Biochemist: What is the target, and where does the binder sit?

Structural biologist: It is a nuclease from Alcaligenaceae, possibly a single domain. The site spans strands and neighbouring loops.

Biochemist: The target sequence is: MQEVFSHSSRRLGWAAALCLIAPAGGAPEQGYILRGQVAYVMDGDSLILRSGSVHRRIRLLGIDAPERAHGTQRPGQPYAEAARRQLVRLVAGKTLAAQCRRLDHYGRDLCVLVLPDGRQVNRQQVISGHAWALRTGDGLDDRRMARLQRSARQMRRGLWAEVGAIAPWKWRHDCWKARHCE

The starting 72-residue minibinder is: MNSIFSVEEQYERLARLRRTFNEAQEEIIAEIEELAKSLSPGDGFALYESYLKVASQVFDALQYAQEAIEDQ

The two are predicted to dock like this:
């Protein structure tokens, strides 16, 4: 496919000024937007988004949901299916905007999902007590997520109504890695 | 030592396997969507959902392999 022609015929002065001002680091690490409908919810913090003709594996940034079983040696933890179903309820039948930052170690897009009404799916999972908040390195956003988790815990929402709620990272360490599964 | 590959080679092989799976998955899902449209609504949905479930399990296996390499 060839370029039709340049659209920037009278923008040279503006483009030059923007180029000289614009690159706050000039980093290729700028985020990107995916838009589409959810095709499959894998667990409480990951899903497959259909964006145009492609299916993208999305990891919800800044949260960690109870783990579902991964094969025979990685048992699921309590509340995992409830967390998945809550995510299904939030996203079913809706077109979402995914504000993605990068791919993770596993090739998933790390994103904040935004509902048509403007709510962030990531926050809603924490608000409803279906996921734990994680530190992302964005201090302001991290503090907000921590407050949402504290409120969900104080209100005994979702997983916080359970006795002895276990963080997913503790489950991965104690059960999956150390083979101590309670 | 039971590994016949260096850690570097293990990562290279895993990266190739991940690319192969991702490329194949895109093509397979596209064909499954077309087939699902030709089936009853219930059968079409079951086929599509069943494949995505299996694909997620392959992804879990690749994630497991990566973590096993990292734990060496």
């Amino acid at each position: 496919m060839q370029e039709v022609f340049s659209h920037s015929s009278r923008r040279l002065g503006w483009a030059a000024a923007l180029c000289l001002i614009a690159p706050a680091g000039g980093a290729p690490e700028q985020g990107y937007i995916l838009r589409g409908q959810v095709a499959y919810v894998m667990d409480g913090d990951s899903l497959i988004l259909r964006s145009g003709s492609v299916h993208r594996r999305i990891r919800l940034l800044g949260i960690d949901a109870p783990e579902r079983a991964h094969g025979t040696q990685r048992p699921g933890q309590p509340y995992a299916e409830a967390a998945r179903r809550q995510l299904v309820r939030l996203v079913a039948g809706k077109t979402l905007a995914a504000q993605c930052r990068r791919l993770d170690h596993y090739g998933r897009d790390l994103c904040v999902l935004v509902l048509p009404d403007g709510r962030q799916v990531n926050r809603q999972q924490v608000i409803s007590g279906h996921a734990w908040a994680l530190r992302t390195g964005d201090g302001l956003d991290d503090r907000r997520m921590a407050r949402l988790q504290r409120s969900a815990r104080q209100m005994r929402r979702g997983l916080w109504a359970e006795v002895g709620a276990i963080a997913p990272w503790k489950w991965r360490h104690d059960c999956w890695k150390a083979r101590h599964c309670e | 030592m039971n590994s016949i590959f260096s850690v570097e080679e293990q990562y290279e092989r895993l990266a190739r396997l991940r690319r192969t799976f991702n490329e194949a998955q895109e093509e397979i899902i596209a064909e499954i969507e077309e087939l699902a449209k030709s089936l009853s609504p219930g059968d079409g949905f079951a086929l599509y959902e069943s494949y995505l479930k299996v694909a997620s399990q392959v992804f879990d296996a690749l994630q497991y392999a990566q973590e096993a390499i990292e734990d060496q």

Structural biologist: Every structure, gain, loss and neutral effect here is a computational estimate, not a measurement.

Biochemist: Binder Q66, in helix 2, lies against target H105 and Y106 and hydrogen bonds to the H105 backbone. How do you rate Q to Y at position 66?

Structural biologist: Harmful, the predictions suggest. The mutant cannot be placed reliably, so its contacts are unknown. Tyrosine may be unable to reproduce glutamine's backbone bond.

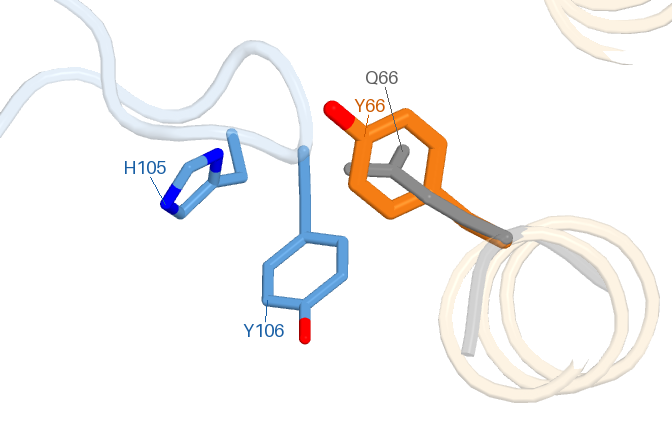
Q to Y at position 66, laid onto the earlier pose, with the old side chain gray, the new one orange, and target H105 and Y106 blue. The close-ups each come from a single predicted structure, whose polar contacts are dashed; the text counts only contacts that most of the models share.

Biochemist: Binder Q63, in helix 2, rests on target Y106. How does Q to D at position 63 affect recognition?

Structural biologist: Predicted recognition improves greatly, making this the best design so far. Aspartate keeps the Y106 contact and adds a salt bridge to target R57, which probably explains the gain.

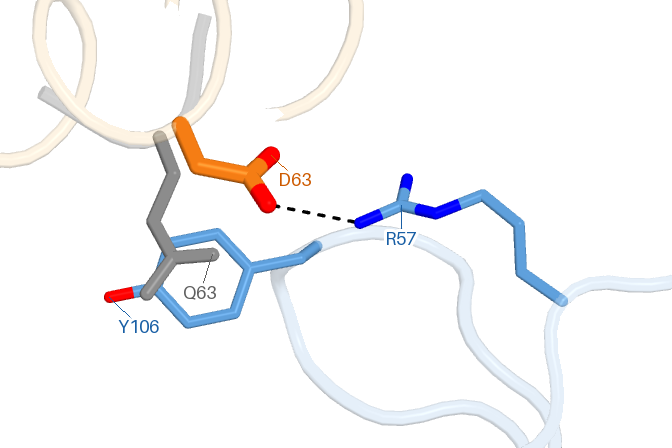
Q to D at position 63, with target R57 and Y106.

Biochemist: Building on that, binder E70 in helix 2 only grazes target H105. Should I expect E to D at position 70 to change binding?

Structural biologist: Expect it to stay about the same. The shorter acid meets H105 and hydrogen bonds to it, but brings no evident advantage, so E70 stays.

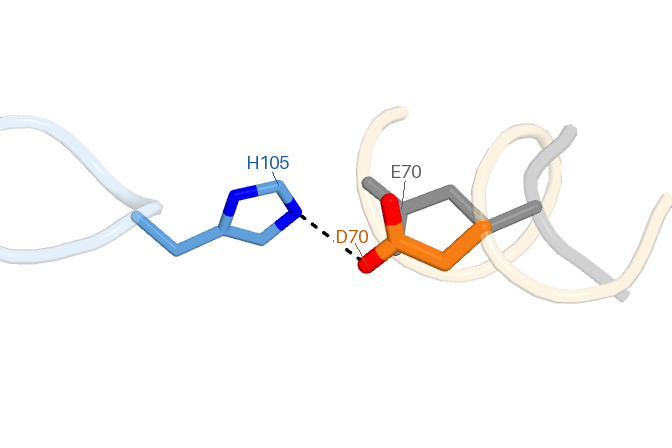
E to D at position 70, with target H105.

Biochemist: One turn back, binder E67 forms a salt bridge with target R74, and both touches and hydrogen bonds to target Y106. How does E to D at position 67 affect the favourability of binding?

Structural biologist: It goes up in the model, and D67 joins D63 in the best design so far. Its partners are unchanged, while binder Y64 gains contact with target Q73 and binder D71 loses its salt bridge to target K177. The shorter acid may fit better, though the contacts don't settle why.

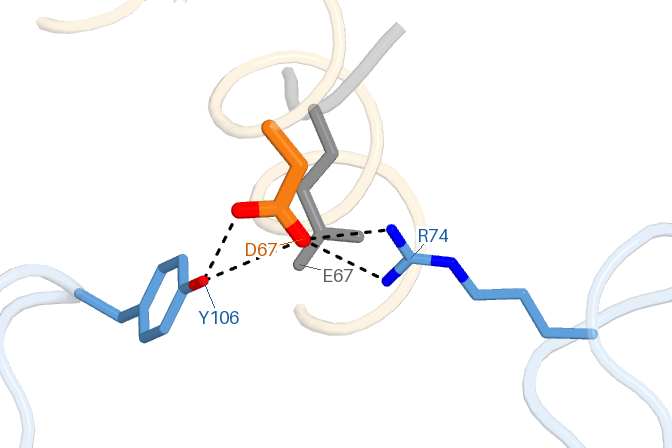
E to D at position 67, with target R74 and Y106.

Biochemist: Binder E49, early in helix 2, leans on Y40 in a target strand. Which way does E to Q at position 49 shift affinity?

Structural biologist: Neither way appreciably, by prediction, so E49 remains. Glutamine trades the Y40 contact for a hydrogen bond to the backbone of target A39, perhaps an even exchange.

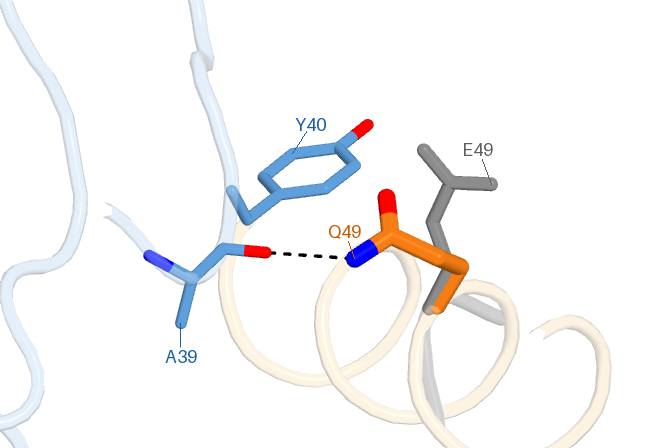
E to Q at position 49, with target A39 and Y40.

Biochemist: Binder D67 pairs with target R74 and hydrogen bonds to target Y106. Is D to L at position 67 stronger, weaker or no change?

Structural biologist: A far weaker predicted binder, so D67 stays. No dependable pose emerges. Leucine offers neither the charge nor the hydrogen bonding that both acids provide, which is the likely problem.

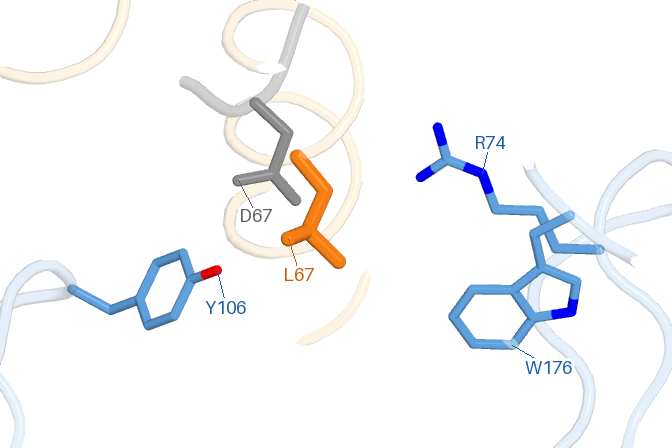
D to L at position 67, with target R74, Y106 and W176.

Biochemist: Binder Y64, in helix 2, sits against target loop residues Q73 and R74. Rate Y to R at position 64.

Structural biologist: Most likely harmful, as modelled, and Y64 is kept. Arginine still touches R74 but brings two positive charges together, so repulsion is plausible. Binder D67 loses its salt bridge to R74, and binder D60 swaps its bridge to target R68 for a hydrogen bond to target H70.

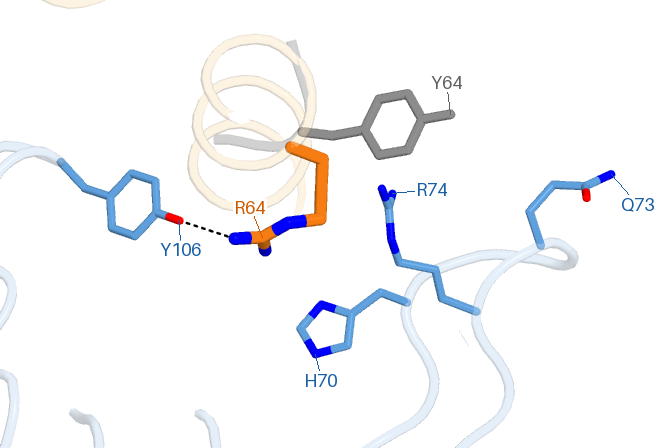
Y to R at position 64, with target H70, Q73, R74 and Y106.

Biochemist: Binder F59, midway along helix 2, lies on target R57. What does F to W at position 59 do to recognition?

Structural biologist: Computed recognition looks essentially the same, so F59 stays. Tryptophan keeps R57 and reaches target I48, while binder E26 loses a hydrogen bond to target H55. Either aromatic ring seems to suit the arginine.

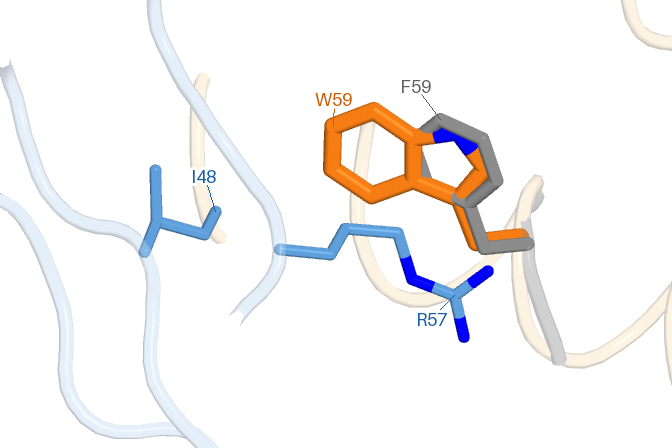
F to W at position 59, with target I48 and R57.

Biochemist: In helix 1, binder R18 hydrogen bonds to the backbone of target Y106 but sits near positively charged target R57. Does R to E at position 18 leave binding intact?

Structural biologist: It is predicted to change for the worse, so R18 remains. Glutamate finds no lasting partner, the binder shifts, and binder E26 loses its hold on target V54 and H55. Arginine's ability to donate a hydrogen bond may outweigh the nearby like charge.

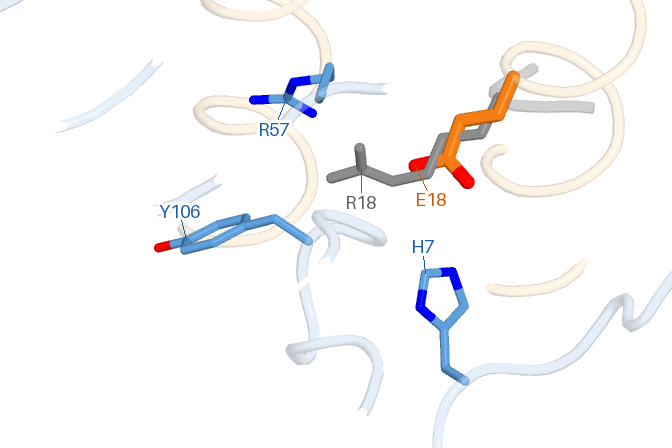
R to E at position 18, with target H7, R57 and Y106.

Biochemist: Binder L52, in helix 2, nestles against target strand residues A39, Y40 and I48. How favourable is binding after L to A at position 52?

Structural biologist: Predicted favourability falls sharply, and L52 stays. Alanine reaches only Y40, and binder E26 again parts from target V54 and H55. A methyl group is probably too small to cover this hydrophobic patch.

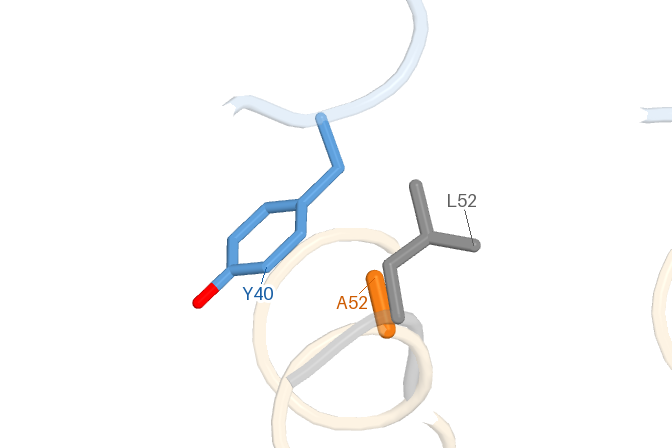
L to A at position 52, with target Y40 and the old binder laid onto the new pose.

Biochemist: Binder D63 pairs with target R57 and touches target Y106. Predict where D to I at position 63 takes affinity.

Structural biologist: Steeply downward, in the model, so D63 is retained. Isoleucine touches Y106 but cannot form the salt bridge. The binder moves, separating its D60 from target R68 and its Y64 from target Q73. Since glutamine also trails aspartate, negative charge looks decisive.

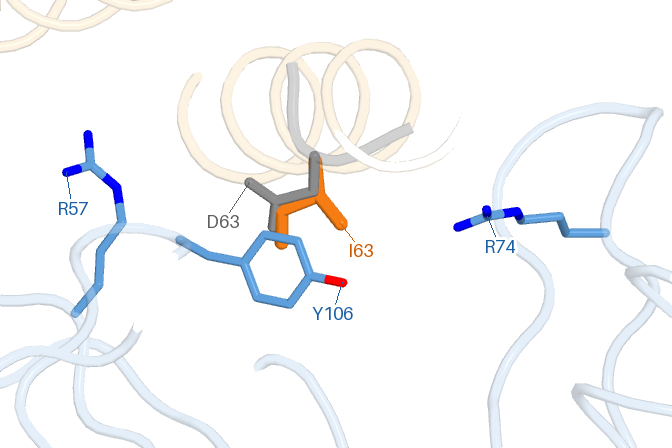
D to I at position 63, with target R57, R74 and Y106.

Biochemist: Binder K53, in helix 2, rests against target Y40. Sort K to T at position 53: stronger, weaker or no change?

Structural biologist: Weaker, by prediction, so K53 stays. Threonine still meets Y40, and binder S56 gains a hydrogen bond to target R68, but binder L52 and Y64 lose target I48 and Q73, respectively. The contacts give no clear cause; threonine's poorer fit in helices may contribute.

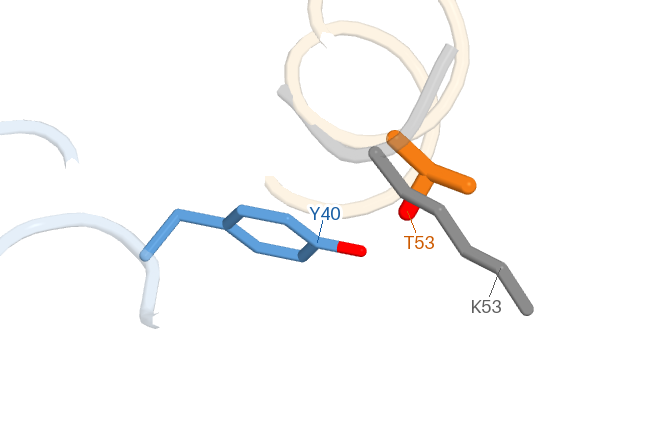
K to T at position 53, with target Y40.

Biochemist: Binder Q66 now hydrogen bonds to both the backbone and side chain of target H105, and touches target Y106. Your rating for Q to I at position 66?

Structural biologist: Predicted to be very harmful, so Q66 remains. Isoleucine hardly reaches H105 and the pose moves. Binder R18 loses its bond to target Y106, and binder D60 trades target R68 for H70. With tyrosine also worse, glutamine's amide seems to help position the helix.

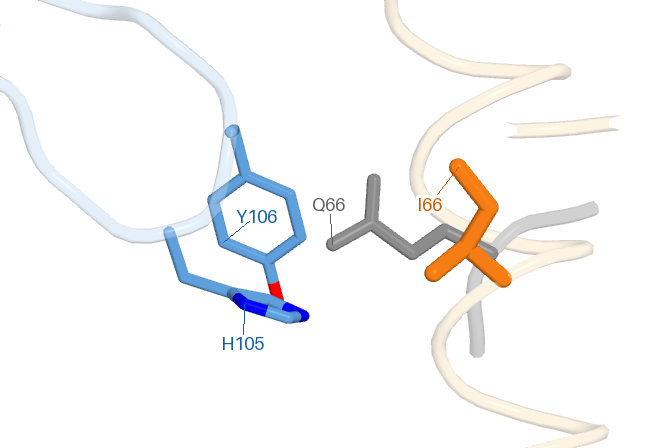
Q to I at position 66, with target H105 and Y106.

Biochemist: Binder Q25, in helix 1, has no consistent target partner. Help me understand how Q to M at position 25 affects recognition.

Structural biologist: Modelled recognition improves, and this mutant becomes the best design so far. Methionine just brushes target H55, while binder L52 loses contact with target I48. Those changes don't explain the gain.

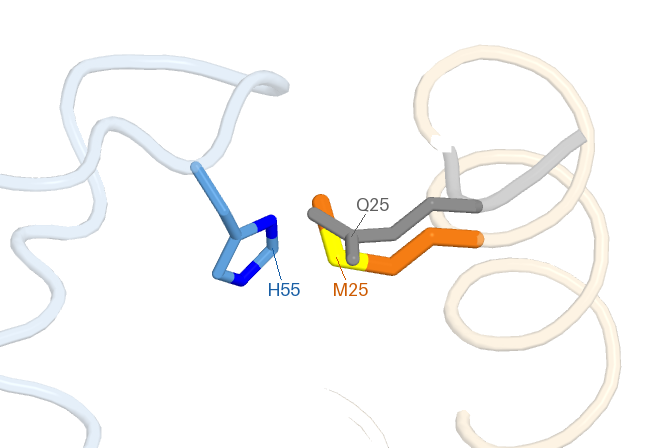
Q to M at position 25, with target H55.

Biochemist: Binder E33, also in helix 1, forms a salt bridge with target R50. Should I expect E to P at position 33 to alter binding?

Structural biologist: Expect a change for the worse, so E33 stays. Proline makes no stable target contact, although binder L52 regains target I48. The missing salt bridge and proline's tendency to disrupt helices could both matter.

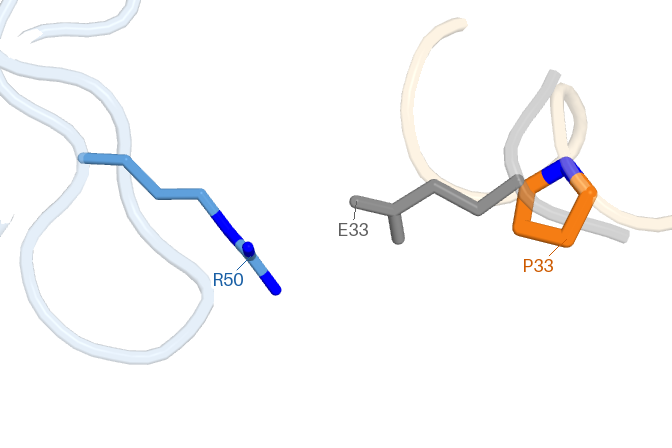
E to P at position 33, with target R50.

Biochemist: Which design comes out best overall?

Structural biologist: The one with three mutations: Q to M at position 25, Q to D at position 63 and E to D at position 67. It is predicted to bind far better than the start, with a confidently modelled interface.

Its sequence is: MNSIFSVEEQYERLARLRRTFNEAMEEIIAEIEELAKSLSPGDGFALYESYLKVASQVFDALDYAQDAIEDQ

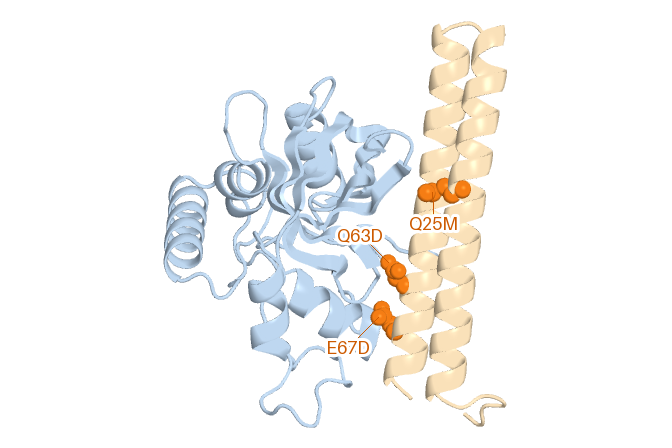
The final complex, with the target pale blue, the binder pale orange and side chains that differ from the start as orange spheres.

Biochemist: So what does this target want from a binder?

Structural biologist: The predictions favor acids facing its arginines, especially aspartates at binder positions 63 and 67, opposite target R57 and R74. Binder E33 and D60 likewise pair with target R50 and R68. They also favor hydrogen bond donors, binder Q66 and R18, for the target backbone at H105 and Y106.

For packing, they favor a sizeable hydrophobic residue, binder L52, with K53 beside it on target Y40, and aromatic rings at binder positions 59 and 64 against target R57 and R74. Methionine is preferred to glutamine at binder position 25, for unclear reasons, while positions 49, 59 and 70 tolerate the conservative mutations tried.

On the binder, the predictions argue against hydrophobic replacements at 63, 66 or 67, shrinking 52, a positive charge at 64, an acid at 18, threonine at 53 and proline at 33.